Student: The target is a phage head closure protein from Eubacteriales, or possibly one domain of it: MRVSRLNHRVTIQRYAEYEDDHGISREGWVDLKTVWCSMNNLYGKEYWEAKQYSAENTIEFVIRYNACKDLSVNGYRLKQGNRLFNITSIDNVQYNNEMLKIKAIEVIA

The starting nanobody, numbered sequentially along its chain, is: QVKLQESGGGLVQPGESLTLSCAVSVRVDSILSIGWYRQAPGKQREMVASITSDGLLNYLDSVKGRFTVSRDNTKNTVKLQMNSLKPEDTAIYYCNALYERNGRAREYWGQGTQVTVSS

Tutor: All the structures and outcomes here are computed predictions, with no assay behind them.

Student: What happens with Ser33Leu in CDR1 and Glu100Asn in CDR3? The serine hydrogen-bonds to the backbone of target Leu32, and the glutamate forms a salt bridge with target Arg14.

Tutor: The predicted effect is strongly negative, with no reliable binding pose. Leucine lacks the hydroxyl and asparagine lacks the charge, so either loss could be responsible.

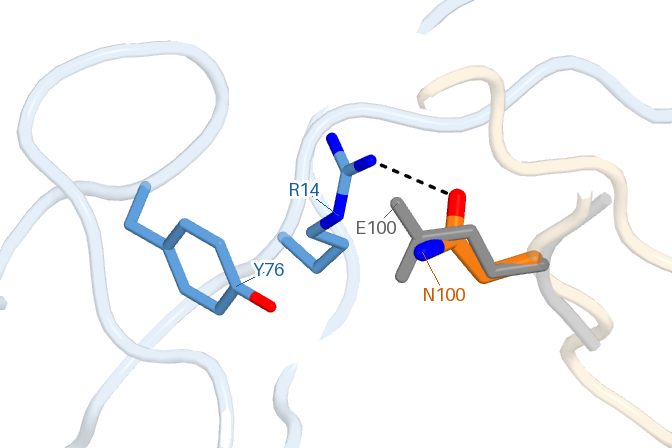
Glu100Asn near target Arg14 and Tyr76, with the old side chain gray, the new one orange and target residues blue. In every panel, a dashed line is a polar contact in that particular model; some don't hold up in repeat predictions, and the text doesn't count them.

Student: What about Leu56Asn in CDR2 with Glu107Leu in CDR3? The leucine lies against target Lys33, while the glutamate touches target Val30 and pairs its backbone with that of target Glu17.

Tutor: The pair is predicted to be tolerated but no better, so the parent stays. Binder Asn56 only grazes target Lys33, while binder Leu107 keeps the old contacts, as expected for a pairing made through the backbone. Binder Arg104 gains a salt bridge to target Glu17, and binder Leu98 leaves target Leu32.

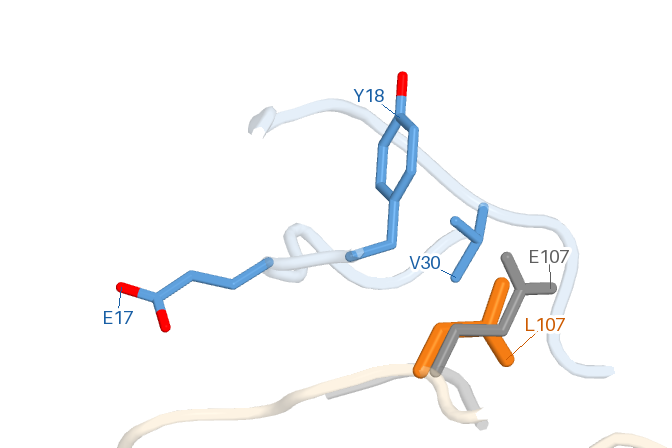
Glu107Leu with target Glu17, Tyr18 and Val30.

Student: Suppose Leu56Lys, again beside target Lys33, comes with Arg106Tyr. That CDR3 arginine rests on target Glu17 and makes a salt bridge with it.

Tutor: This variant is predicted to be severely damaging, and it finds no dependable pose. Putting lysine beside lysine may cause repulsion, and tyrosine cannot replace the salt bridge, but the two effects can't be separated.

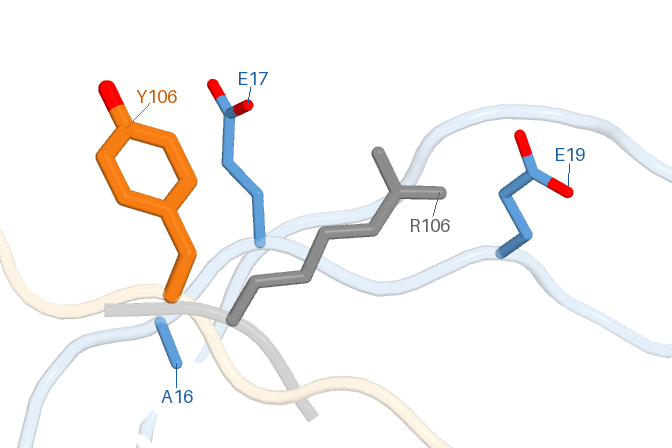
Arg106Tyr with target Ala16, Glu17 and Glu19.

Student: How does Leu32Ile fare? This CDR1 leucine only brushes target Arg14, Leu32 and Asp70.

Tutor: Its predicted effect is negative. The isoleucine brushes just target Leu32. Binder Ser33 loses its hydrogen bond and binder Leu98 its contact with target Leu32, while binder Leu56 shifts from target Lys33 to Ala67. Branching nearer the backbone may disturb how the loop sits.

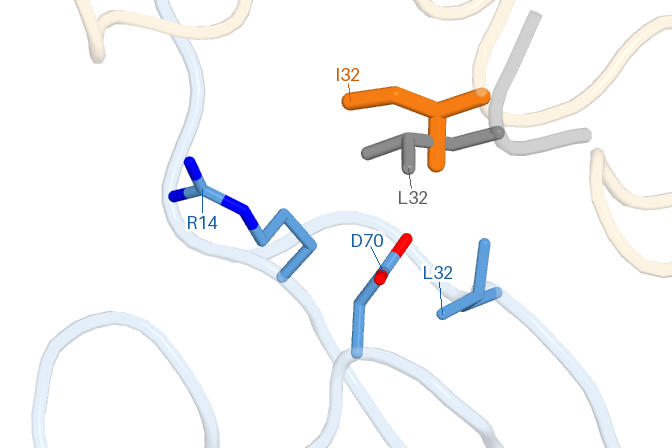
Leu32Ile with target Arg14, Leu32 and Asp70.

Student: And Ser33Pro alone, replacing the serine that bonds to the backbone of target Leu32?

Tutor: It is predicted to be highly damaging. Proline touches target Leu32, but the hydrogen bond goes, and binder Leu98 loses contact with that residue. This position probably needs a hydrogen-bond donor, and proline may also strain the loop.

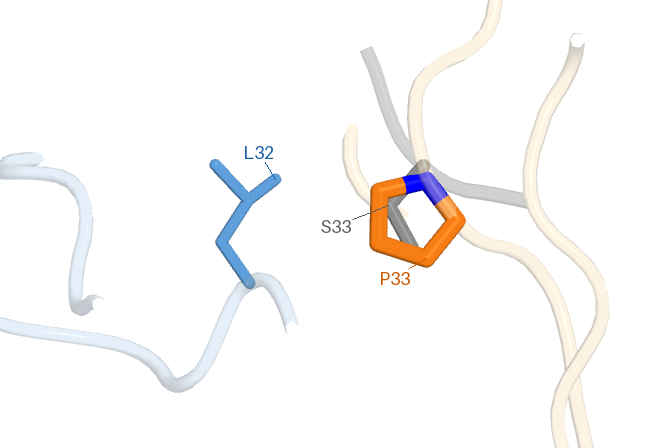
Ser33Pro with target Leu32.

Student: What if Thr52Ser accompanies Glu107Leu? The CDR2 threonine touches and hydrogen-bonds to target Lys33, and the glutamate meets target Glu17 and Val30.

Tutor: Together they are predicted to be advantageous, and both enter the parent. Binder Ser52 lies against target Lys33, though without the hydrogen bond in this model. Binder Leu107 keeps the old contacts, and binder Arg104 again reaches target Glu17. Removing an acid near that glutamate may help, but Glu107Leu brought no net gain alongside Leu56Asn, so the credit is uncertain.

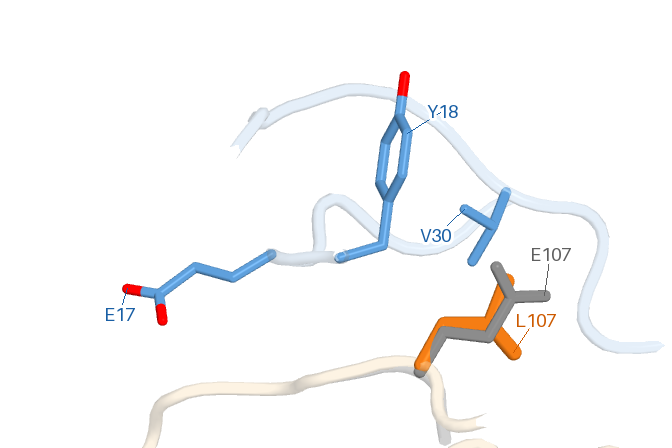
Glu107Leu with target Glu17, Tyr18 and Val30.

Student: On that parent, how do Leu32Tyr and Asn58Leu do? The leucine skims target Arg14 and Leu32, while the CDR2 asparagine touches target Thr34 and bonds to its backbone.

Tutor: The predicted effect is sharply negative, and no trustworthy pose emerges. Tyrosine may be too bulky there, and leucine's side chain cannot make the asparagine's hydrogen bond. Either could explain it.

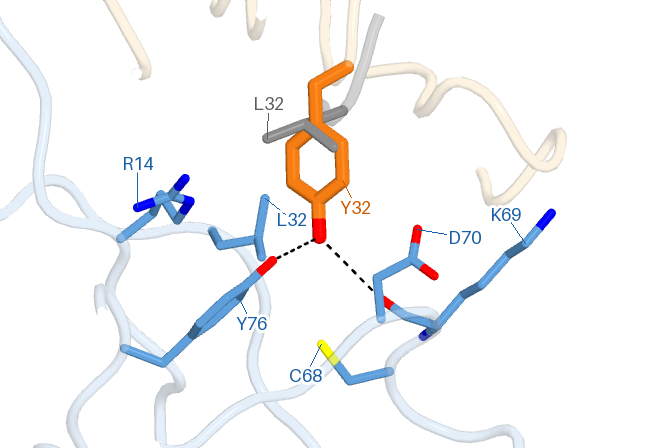
Leu32Tyr with target Arg14, Leu32, Asp70 and Tyr76.

Student: What does Ser53Arg do? That CDR2 serine has no consistent contact with the target.

Tutor: The predicted effect is positive, and the edit is carried forward. The arginine forms a salt bridge with target Asp70. Binder Leu32 also settles against that aspartate, and binder Asp54 now touches target Lys69 and bonds to its backbone. A long, positive side chain seems to reach a charge that serine could not, drawing its neighbours onto the same target loop.

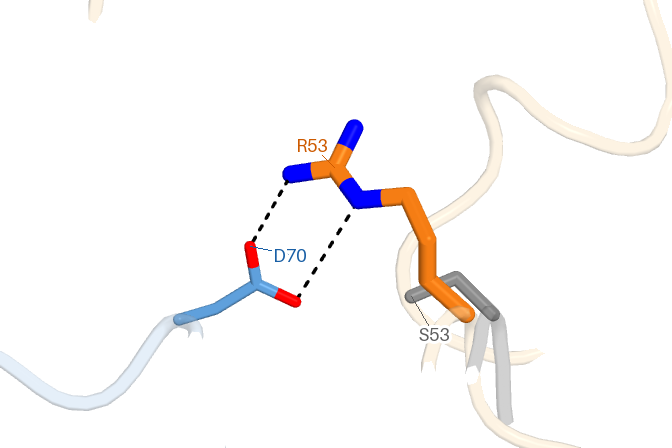
Ser53Arg with target Asp70.

Student: What about Asp54Trp next door? Besides its contacts with target Lys69, the aspartate touches target Cys68 and forms a salt bridge with target Lys33, though it sits near the like charge of target Asp70.

Tutor: Tryptophan is predicted to be very damaging. It lies against target Lys69 and Asp70 and hydrogen-bonds to the latter, but the salt bridge and backbone bond vanish. Binder Ser33, Ser52 and Leu98 lose contacts too. The negative charge probably matters more than the added surface, and the ring may displace its neighbours.

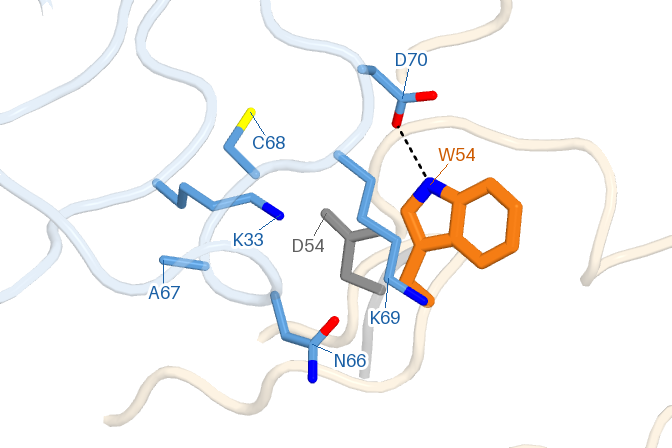
Asp54Trp with target Lys33, Cys68, Lys69 and Asp70.

Student: Take Ser33Arg with Leu56Tyr. The serine bonds to the backbone of target Leu32, and the leucine rests on target Lys33.

Tutor: This combination is predicted to be advantageous and becomes the parent. Binder Arg33 bonds to the backbone of target Asp31 and lies against target Leu32, which binder Leu98 no longer touches. Binder Tyr56 spans target Lys33, Val35 and Ala67. Arginine keeps a donor in place and the ring covers more nonpolar surface, so both may contribute.

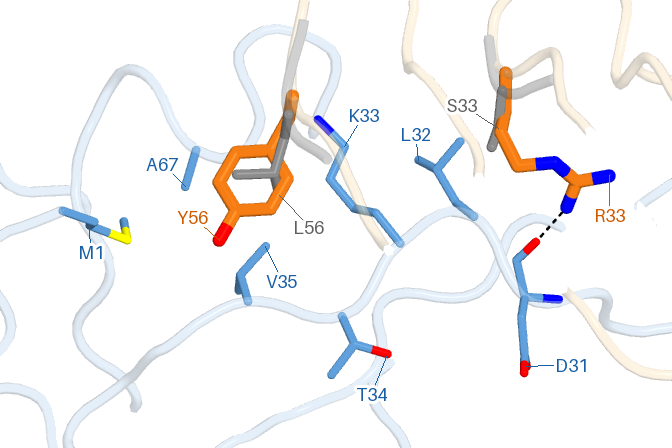
Leu56Tyr and Ser33Arg with target Asp31, Leu32, Lys33, Val35 and Ala67.

Student: How about Leu32Asn with Tyr56His? The leucine now sits against target Arg14 and Asp70, and the tyrosine covers target Lys33, Val35 and Ala67.

Tutor: For this pair the predicted effect is negative. Binder Asn32 makes only faint contact with target Leu32 and Asp70. Binder His56 keeps target Lys33 and Val35 and bonds to the backbone of target Thr34, but loses target Ala67. Reduced nonpolar packing at either position may be the cost.

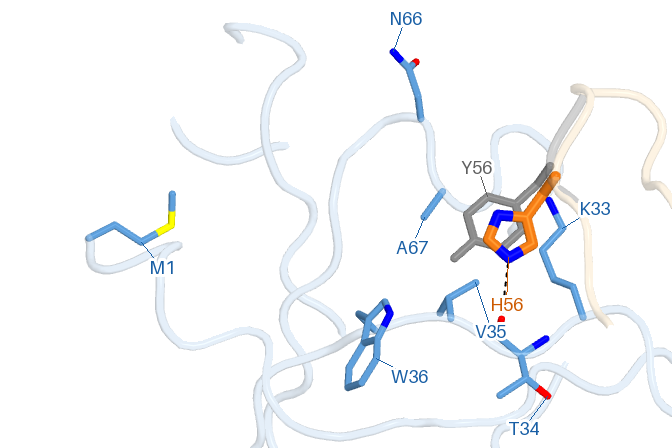
Tyr56His with target Lys33, Thr34, Val35 and Ala67.

Student: And if that tyrosine changes through Tyr56Arg, together with Leu107Val? In this parent the leucine touches target Tyr18 and pairs with the backbone of target Glu17.

Tutor: The variant is predicted to be damaging. Binder Val107 keeps those contacts and adds target Val30. Binder Arg56 retains target Ala67 but brings a positive charge near target Lys33, and binder Asn58 lets go of target Lys33 and Thr34. Repulsion is the likelier cause, consistent with the Leu56Lys variant, though neither edit appears alone.

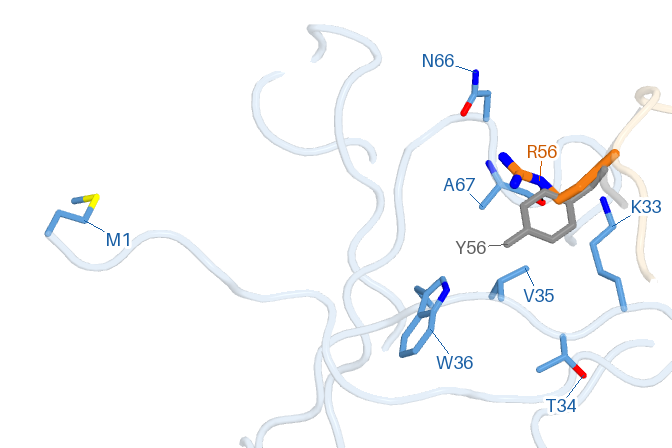
Tyr56Arg with target Lys33, Thr34, Val35 and Ala67.

Student: What comes of Leu32Lys with Ala105Tyr? The leucine contacts target Arg14 and Asp70. The CDR3 alanine touches target Arg14 and Ala16 and pairs with the backbone of target Glu17.

Tutor: A large negative effect is predicted. Yet binder Lys32 gains a salt bridge with target Asp70 and a hydrogen bond to target Tyr76, and binder Tyr105 keeps the alanine's contacts. Meanwhile binder Asp54 loses target Lys69, and binder Ser52 loses the hydrogen bond it makes to target Lys33 in this parent. CDR2 may be pushed out of place, but the contacts don't fully explain so large a drop.

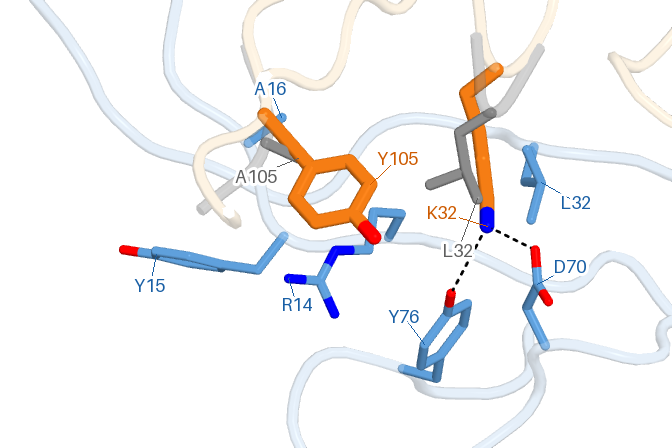
Ala105Tyr and Leu32Lys with target Arg14, Ala16, Leu32, Asp70 and Tyr76.

Student: What about Tyr56Phe, removing the hydroxyl from the ring that covers target Lys33, Val35 and Ala67?

Tutor: It is predicted to be tolerated, with essentially no change, so tyrosine stays. Phenylalanine covers the same residues, which suggests that the ring does the work and the hydroxyl is dispensable.

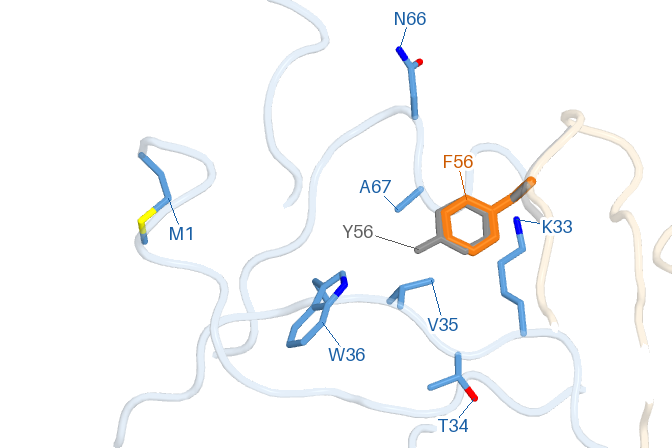
Tyr56Phe with target Lys33, Val35 and Ala67.

Student: How do Asp54Glu and Glu100Met fare? The aspartate engages target Lys33 and Lys69, and the glutamate has its salt bridge with target Arg14.

Tutor: They are predicted to be damaging together. Binder Glu54 preserves the aspartate's interactions, whereas binder Met100 only skims target Arg14 and Tyr76, and binder Leu32 also slips off that arginine. The lost salt bridge is the likelier cause, although the longer acid can't be cleared.

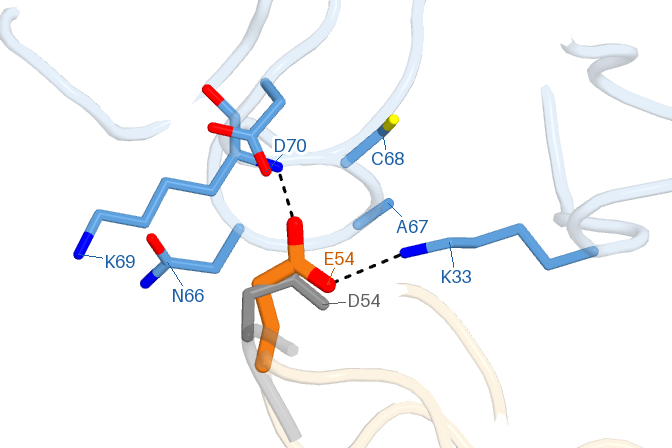
Asp54Glu with target Lys33, Cys68, Lys69 and Asp70.

Student: And Asp54Lys, reversing the charge that pairs with target Lys33 and lies near target Asp70?

Tutor: The predicted effect is heavily negative. The lysine forms a salt bridge with target Asp70, but gives up the one to target Lys33 and faces the like charge of target Lys69. Binder Leu32, Ser52 and Asn58 also lose contacts. The two target lysines seem to outweigh the aspartate in deciding which charge fits here.

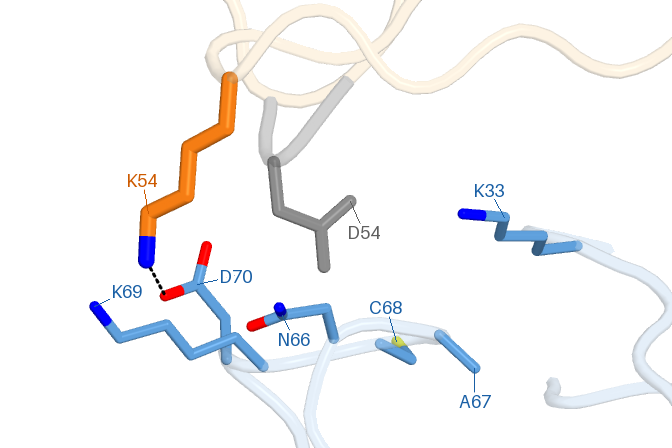
Asp54Lys with target Lys33, Lys69 and Asp70.

Student: Which design comes out best overall?

Tutor: The one carrying Ser33Arg, Thr52Ser, Ser53Arg, Leu56Tyr and Glu107Leu, which is predicted to bind far better than the start, in a confidently modelled pose: QVKLQESGGGLVQPGESLTLSCAVSVRVDSILRIGWYRQAPGKQREMVASISRDGYLNYLDSVKGRFTVSRDNTKNTVKLQMNSLKPEDTAIYYCNALYERNGRARLYWGQGTQVTVSS

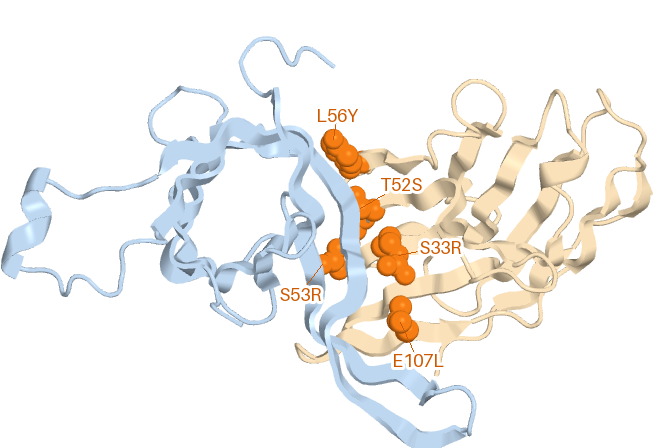
The whole final complex, with the target pale blue, the binder pale orange and the side chains that differ from the start as orange spheres.

Student: So what does this target want from a binder?

Tutor: In CDR2, the predictions favor arginine at 53 for target Asp70, an acid at 54 for target Lys33, and an uncharged aromatic ring at 56 across target Lys33, Val35 and Ala67. Ser52 and Asn58 of the binder add hydrogen bonds to target Lys33 and Thr34.

In CDR1, they favor leucine at 32 and a donor at 33, such as arginine, that reaches the target's backbone. In CDR3, they favor keeping binder Glu100 opposite target Arg14 and binder Arg106 opposite target Glu17, with binder Ala105 and Leu107 pairing with that glutamate's backbone. The support for these CDR3 choices comes only from combined edits.

The predictions disfavor proline at binder position 33, tryptophan or lysine at 54, and probably positive charge at 56. They also argue against any new contact that comes at the expense of those already holding the loops in place.